# Designing an antibody against a Pseudoalteromonas DUF6916 protein

Our target is a DUF6916 domain-containing protein from Pseudoalteromonas.

Target sequence: MEKYTFENLKSIEGQPLEIKSPDYQASLQISEVTYSPTNNEHWEGYIVYLKNTDTSNVPEQGNYMVSHPELGSVELFMCPNSPSEIEIIFSRKKVLNEP

Starting antibody Fv, each chain numbered sequentially: VH: EVQLQQSGAELVKPGASVKLSCTASGFTITDYFMHWVKQRPEQGLEWIGRIDALTGNTKYDPKFQGKATITADTSSNTAYLQLSSLTSEDTAVYYCARDQRMDYWGQGTTLTVSS VL: DIVLTQSQKFMSTSVGDRVSVTCKASQNVQAFLAWYQQKPGQSPKALIYSAANRHSGVPDRFTGSGSGTDFTLTISNVQSEDLAEYFCQQYFSNPFTFGGGTKLEIK

Computed backbone of the complex, before any changes:
């Protein structure tokens, strides 16, 4: 989770994430990383959209192990907006910045 | 222009079955999930279920298992809701909606089950 | 089932005001929450998805906020055409569920 920051995810926009659960495995391309309107001084909010090109094999909403060589592995909740578009929403409390 | 055009009002007797339709224009239903929602004035909105029109895979609220059957016909770009063994509790307005975020809704079909 | 509670069934406001419609989920839905507007005699219209994202064509005066269990739809600079019932809906867990609705009257 610590490595799945907006900056790191934005830097790999266009690359695949490896998605795994007992009943589902796929490599899904990051189509967009964008700030959520919920982002403010106390909360960091951002959304990752994944493209699913195999629309005959759509993941159900639920928790999945998400992996990337540079960010590592983390369990994230995914929701299919459509057969071709998957959404991961991040909402994290901001850490106080101390000089 | 995205539109969902639903079939006309139905007046039916208890015990019968009915099949409601929802025809899409401006998009191809196999690219989306198609949902059905029931609305009664005092009970509000209830999600019935959805279909992946490409694969035929369905999900239902357990309360509607055995009551509702959702299907799709890709050649006519139409989703269907079949309701069986109708009772007065099935009297409602039924909506179809597109996708997980339900970004577009049909105009609704009024079903009246009258004994 | 995840229960969504909109504790205020009716609200009354005036043109130009700010009003907030609340929605409380019985368990954490993260930000997988939507808001709909239903004007009298019409079908629902999508306003907000992902707790705070406006659908295309929705005026800026409609703002969604919240995460987890507590959500708010804020309507700033209320207009007469905002007379409607407002519903929250979660799409985190099957079955999807809706709040009971909040009817907004404009004086």
């Amino acid at each position: 989770m610590e490595k799945y920051t907006f900056e790191n995810l934005k830097s790999i926009e266009g690359q695949p994430l490896e998605i795994k659960s007992p009943d589902y495995q796929a490599s899904l391309q990051i189509s967009e990383v964008t700030y959520s309107p919920t982002n403010n001084e106390h909360w960091e909010g951002y959304i990752v959209y994944l493209k699913n090109t195999d629309t005959s094999n759509v993941p159900e909403q639920g928790n999945y192990m998400v992996s990337h060589p540079e960010l590592g592995s983390v369990e994230l909740f995914m929701c299919p907006n459509s057969p071709s578009e998957i959404e991961i929403i991040f909402s994290r409390k901001k850490v106080l910045n101390e000089p | 222009e995205v539109q969902l055009q639903q079939s006309g009002a139905e007046l039916v007797k208890p015990g019968a079955s009915v099949k409601l339709s929802c025809t899409a224009s401006g998009f191809t239903i196999t690219d989306y999930f198609m949902h059905w929602v029931k609305q009664r004035p005092e009970q509000g909105l209830e999600w019935i279920g959805r279909i992946d029109a490409l694969t035929g895979n369905t999900k239902y609220d357990p309360k509607f298992q055995g009551k509702a059957t959702i299907t799709a016909d890709t050649s006519s770009n139409t989703a269907y809701l079949q309701l069986s063994s109708l009772t007065s509790e099935d009297t409602a307005v039924y909506y179809c909606a597109r996708d997980q975020r339900m970004d577009y809704w049909g105009q609704g079909t009024t079903l009246t089950v009258s004994s | 089932d995840i229960v969504l509670t909109q504790s205020q069934k009716f609200m009354s406001t005036s043109v130009g005001d700010r009003v907030s419609v609340t929605c409380k989920a019985s368990q954490n839905v993260q930000a997988f929450l939507a808001w709909y507007q239903q004007k009298p005699g019409q079908s629902p219209k999508a306003l907000i998805y992902s707790a705070a994202n406006r659908h295309s064509g929705v005026p800026d005066r409609f703002t969604g906020s919240g995460s987890g269990t507590d959500f708010t739809l804020t309507i700033s600079n209320v207009q007469s055409e905002d007379l409607a019932e407002y519903f929250c809906q979660q799409y985190f867990s099957n079955p999807f569920t809706f709040g009971g609705g909040t009817k907004l009257e404009i004086k």

Every structure and binding effect here is computed; nothing is measured.

## The aromatic contacts

Trial 1 makes three changes: heavy-chain F33->Y, where the phenylalanine lies against target P80 through P83, and light-chain F32->I and F92->A. Both light-chain rings touch target F77, and F32 also reaches C79 and I89. Predicted binding is greatly reduced. No reliable pose emerges, and we cannot single out a cause.

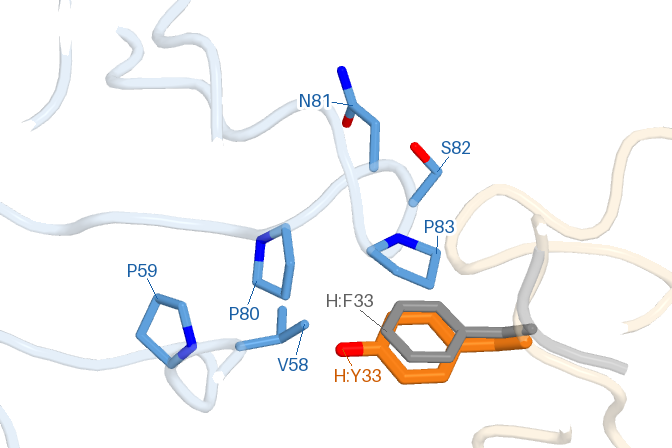
Heavy-chain F33->Y near target P80 through P83, with the old side chain gray, the new one orange and target residues blue. The close-ups each come from a single predicted structure, whose polar contacts are dashed; the text follows the consensus of the predictions, so the two can differ.

Trial 2 pairs heavy-chain F33->L, on that same stretch, with light-chain N53->Y, at a contact with target P37. The variant is a poorer predicted binder. The tyrosine adds target Y35, S36 and I47, but the leucine holds only P83, a loss that may outweigh the gain.

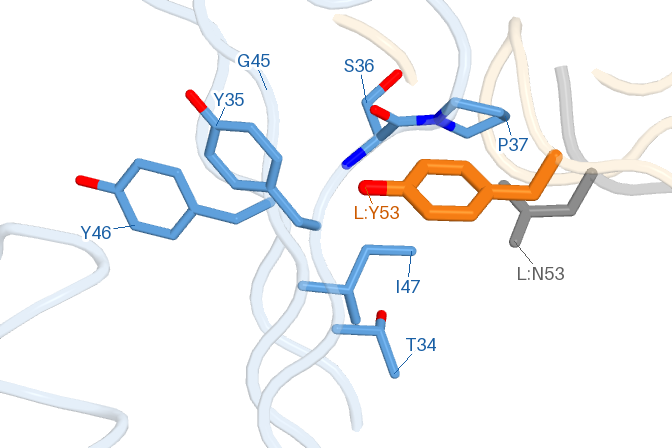
Light-chain N53->Y near target Y35, S36, P37 and I47.

In trial 3, light-chain A31->V and F92->H alter contacts with target I89 and F77, respectively. The pair is computed to be unfavorable. Both contacts survive, so the cost may lie elsewhere: heavy-chain R101 loses its salt bridge to target E85, and light-chain S50 its hydrogen bond to target E87.

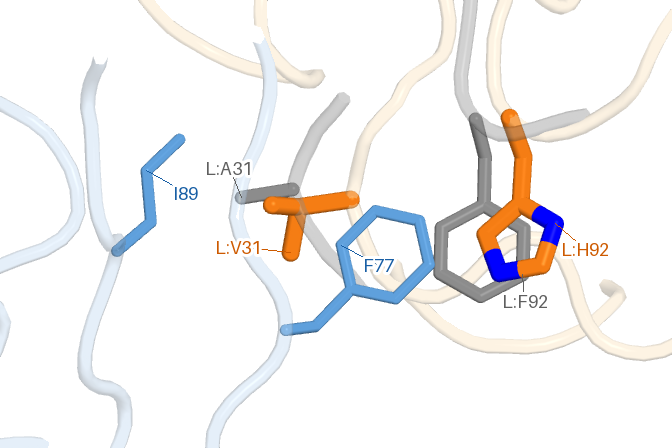
Light-chain F92->H and A31->V beside target F77 and I89.

## Around the target's glutamates

Trial 4 combines heavy-chain K59->N, replacing the salt-bridge partner of target E60, with light-chain S50->N and F92->T, at contacts with target E87 and F77. Predicted binding is essentially unchanged. The light-chain contacts persist and N50 adds target I89, while the bridges to E60 and E85 disappear. Neither bridge seems indispensable, which weakens our explanation for trial 3.

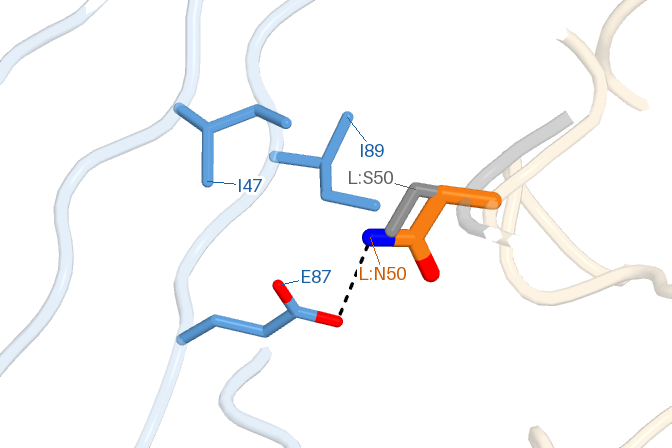
Light-chain S50->N near target I47, E87 and I89.

Trial 5 brings heavy-chain D52->R, where the aspartate grazes target T55, V58 and P83, plus light-chain S50->H and F92->Y, facing target E87 and F77. It comes out far behind in the prediction. Without a dependable pose, crowding and charge reversal are only guesses.

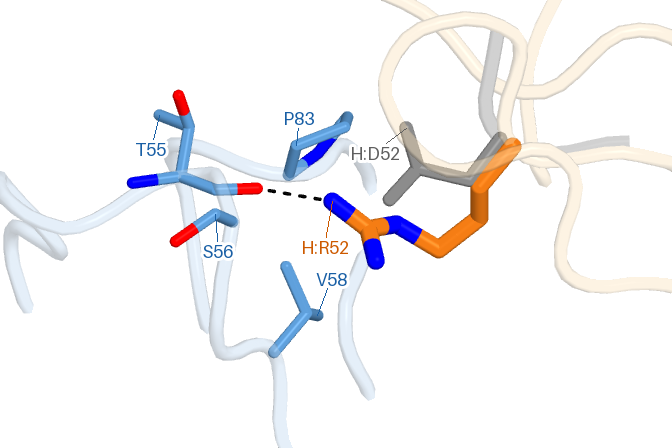
Heavy-chain D52->R near target T55, S56, V58 and P83.

Trial 6 makes heavy-chain F33->Q and R101->I, with light-chain A52->S. The old residues meet the target at P80 through P83, at N81 and E85, and at P37, respectively. The modelled interface deteriorates sharply. The antibody cannot be placed with confidence, perhaps because the ring and the charge go together.

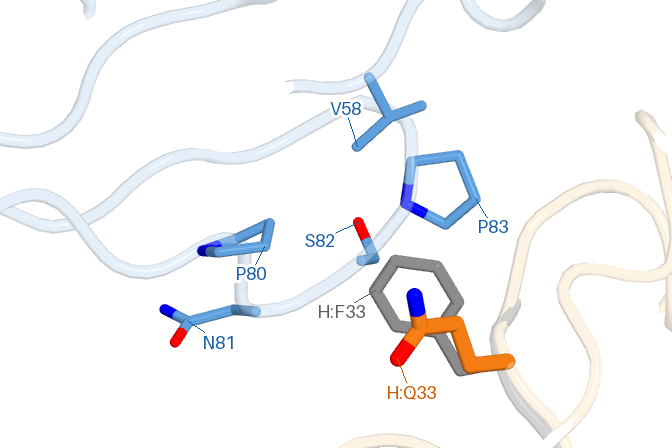
Heavy-chain F33->Q, laid onto the parent's pose, near target P80 through P83.

## The target's strands and adjoining loops

Our parent sequence is still the starting one. Trial 7 makes light-chain F32->R, replacing the ring against target F77, C79 and I89, and light-chain Y91->A, replacing another against C79. We get a much poorer predicted binder. The arginine keeps the old contacts and even bridges to target E87, but the alanine only brushes the target. A salt bridge apparently cannot make up for the aromatic packing.

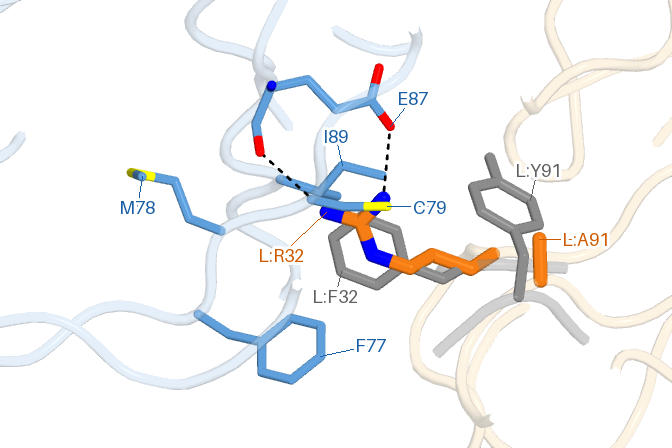
Light-chain F32->R and Y91->A near target F77, C79, E87 and I89.

Trial 8 joins heavy-chain D99->N, at a contact with target S82, to light-chain N53->M, at target P37. Predicted binding is improved, and this becomes the parent sequence. N99 stays on S82, the methionine adds target I47, and heavy-chain R101 gains a hydrogen bond to target N81. Longer nonpolar reach is a plausible reason, though neither change is isolated.

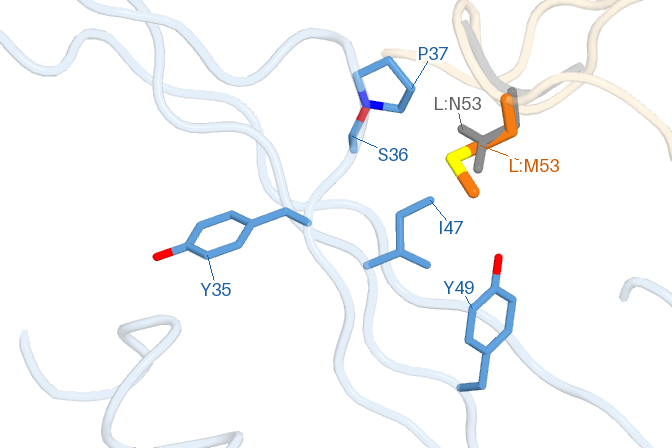
Light-chain N53->M near target P37 and I47.

Trial 9 takes heavy-chain F33->L alone, against target P80 through P83. It is computed to be strongly unfavorable. Leucine keeps S82 and P83 but loses P80 and N81. Being hydrophobic seems insufficient here; this stretch probably needs the ring's broad, flat face.

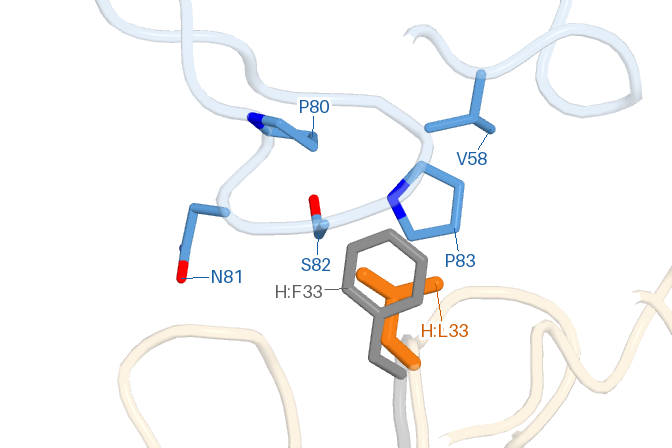
Heavy-chain F33->L near target V58 and P80 through P83.

## The heavy-chain loops

Trial 10 makes heavy-chain Y32->R, at the edge of target P83; heavy-chain N99->D, restoring aspartate against target S82; and light-chain N94->L, replacing a hydrogen-bond partner of target Q61. The combination comes out ahead in the prediction, and we carry all three forward. D99 keeps S82, while R32 and L94 hardly touch the target. Heavy-chain Q100 and the backbone of light-chain Y91 now hydrogen-bond to Q61, but other contacts are lost, so the reason is unclear.

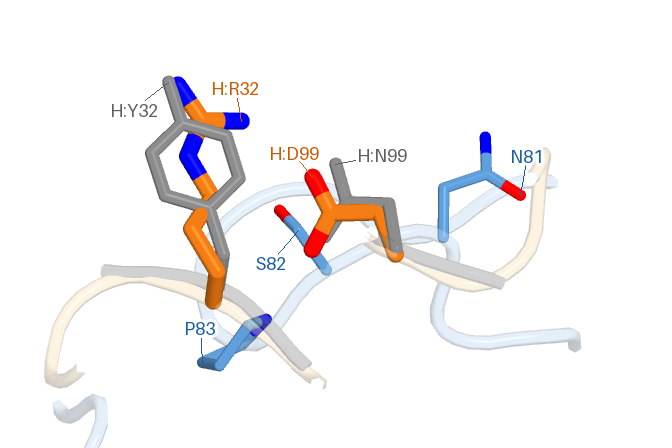
Heavy-chain N99->D and Y32->R near target N81, S82 and P83.

In trial 11, heavy-chain Q100->N shortens a residue touching target Q61, C79 and N81. The prediction is about level, and we keep the parent sequence. Asparagine gives up Q61 and C79 but hydrogen-bonds to the backbone of target P80, perhaps an even trade. The backbone-to-backbone bond with N81 survives.

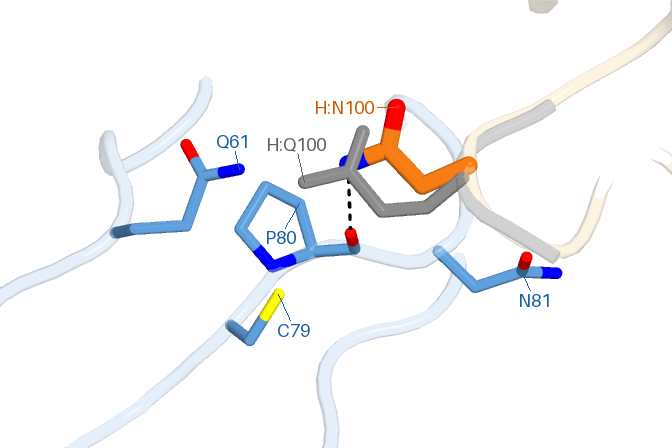
Heavy-chain Q100->N near target Q61, C79, P80 and N81.

Trial 12, heavy-chain F33->A, removes the ring from target P80 through P83. Predicted binding is sharply reduced, and no convincing pose remains. A methyl group presumably cannot cover that surface.

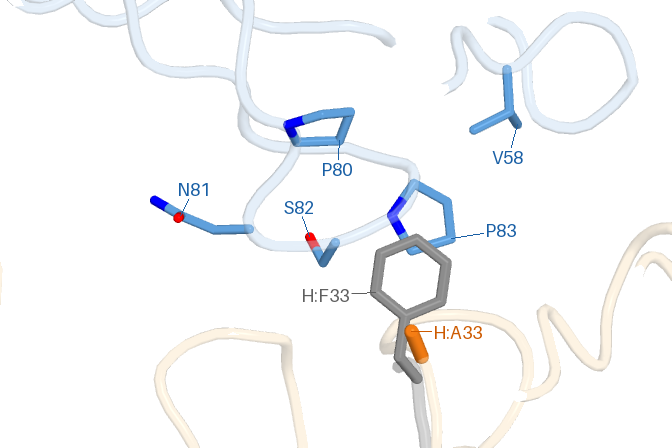
Heavy-chain F33->A near target P80 through P83.

Trial 13 puts heavy-chain F33->E on the same stretch, with heavy-chain T55->L at a contact with target S56 and light-chain S50->H at the bond to target E87. This is a far poorer predicted binder. Its placement is uncertain; burying a charge where the ring sits could be costly, but the other changes may contribute.

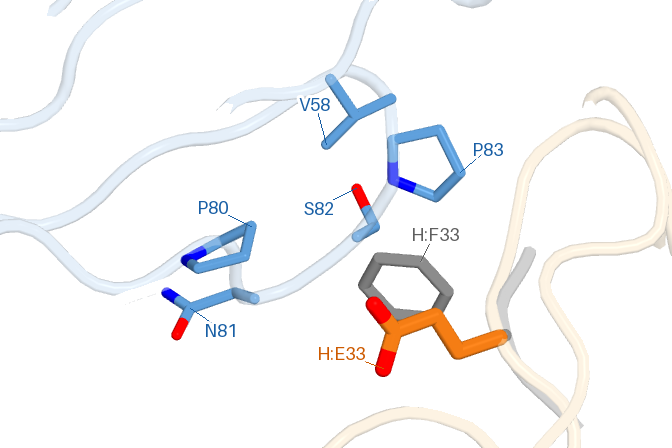
Heavy-chain F33->E, laid onto the parent's pose, near target P80 through P83.

## The light-chain face

Trial 14 makes light-chain Y49->E, A52->I and F92->V. The old residues respectively graze the target's own Y49, touch its P37, and meet its Q61 and F77. The modelled interface deteriorates greatly. The glutamate finds no stable partner, the isoleucine shifts to target S36, and the valine keeps both contacts. Heavy-chain R101 loses its hydrogen bond to target Y49, possibly disturbed by the new charge.

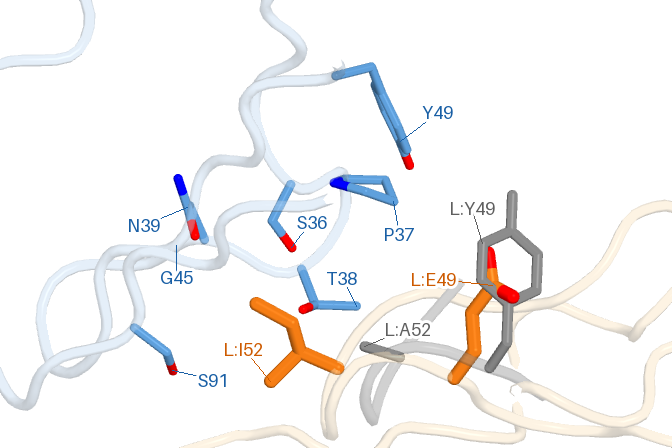
Light-chain A52->I and Y49->E near target S36, P37 and Y49.

Trial 15 combines heavy-chain F33->S with light-chain F32->A and M53->S. The old side chains cover target P80 through P83; F77, C79 and I89; and P37 and I47. The set is computed to be highly unfavorable. We get no trustworthy pose, probably because so much packing surface is gone.

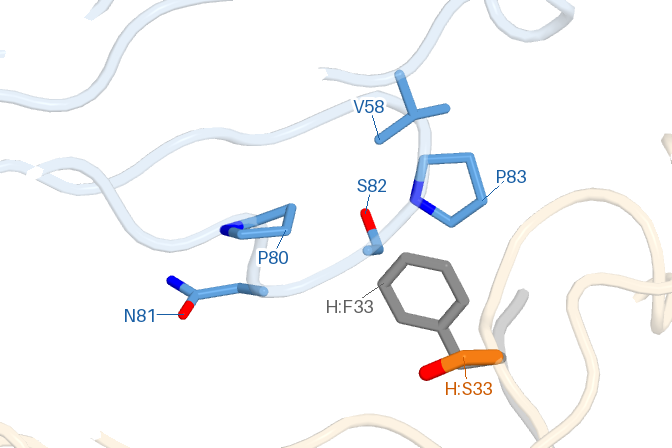
Heavy-chain F33->S, laid onto the parent's pose, near target P80 through P83.

Trial 16 is light-chain F92->Y, where the ring touches target F77 and the backbone bonds to target Q61. Predicted binding is about the same, so the parent sequence stays. Both contacts remain, and the hydroxyl appears to add nothing.

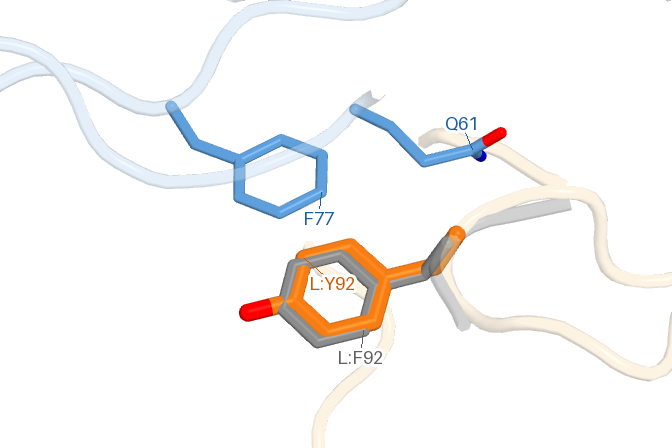
Light-chain F92->Y beside target Q61 and F77.

Trial 17, light-chain S50->A, removes the hydroxyl that hydrogen-bonds to target E87. The modelled interface improves, giving us a new parent sequence. Alanine rests against target I47 and I89, and heavy-chain D99, Q100 and R101 gain contacts with target N81. We can infer that a small nonpolar group suits those isoleucines well enough to repay the lost bond.

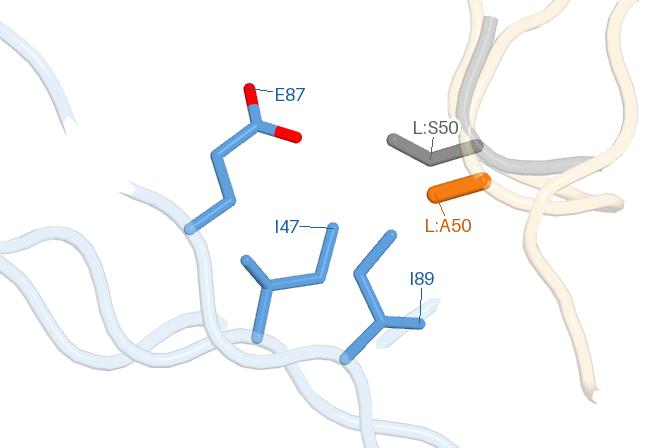
Light-chain S50->A near target I47, E87 and I89.

Trial 18 makes light-chain F32->Y, against target F77, C79 and I89; light-chain A52->I, now against target T38; and light-chain F96->L, against target Q61. The result is a better predicted binder, and we keep all three. Tyrosine preserves the packing and adds hydrogen bonds to the backbones of F77 and I89. The isoleucine reaches target S36, W43 and E44, while the leucine only skims Q61. The new bonds or the wider packing could explain the gain; we cannot separate them.

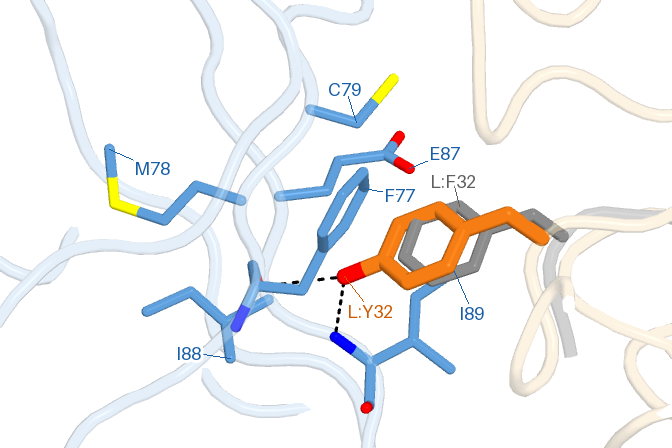
Light-chain F32->Y near target F77, C79 and I89.

## The whole interface

Trial 18 gives our best design, far ahead of the start in the prediction. It carries heavy-chain Y32->R and light-chain F32->Y, S50->A, A52->I, N53->M, N94->L and F96->L.

Final sequence: VH: EVQLQQSGAELVKPGASVKLSCTASGFTITDRFMHWVKQRPEQGLEWIGRIDALTGNTKYDPKFQGKATITADTSSNTAYLQLSSLTSEDTAVYYCARDQRMDYWGQGTTLTVSS VL: DIVLTQSQKFMSTSVGDRVSVTCKASQNVQAYLAWYQQKPGQSPKALIYAAIMRHSGVPDRFTGSGSGTDFTLTISNVQSEDLAEYFCQQYFSLPLTFGGGTKLEIK

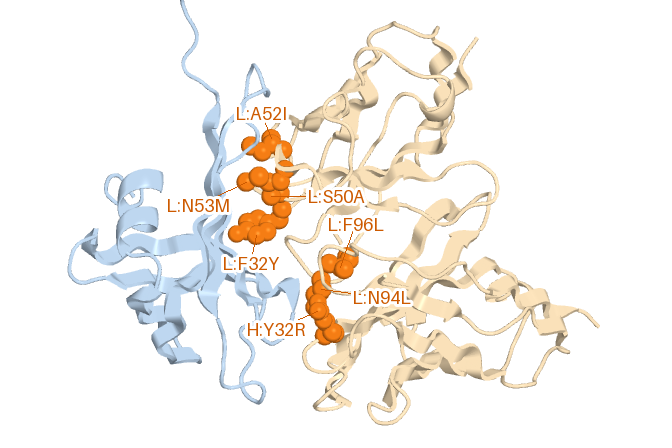
The final complex, with the target pale blue, the binder pale orange and side chains that differ from the start as orange spheres.

So what does this target want? The predictions favor phenylalanine at heavy-chain 33, spread across target P80 through P83, with heavy-chain D99, Q100 and R101 gathered around target N81. Asparagine also serves at heavy-chain 100.

On the light chain, they favor a small nonpolar residue at 50, against target I47 and I89. Grouped changes also suggest rings at light-chain 32 and 91 over target C79, preferably tyrosine at 32, and longer hydrophobic side chains at light-chain 52 and 53. Light-chain 92 accepts phenylalanine or tyrosine.

The predictions argue against shrinking heavy-chain F33 and, less directly, against trading the central rings for charged or small polar residues.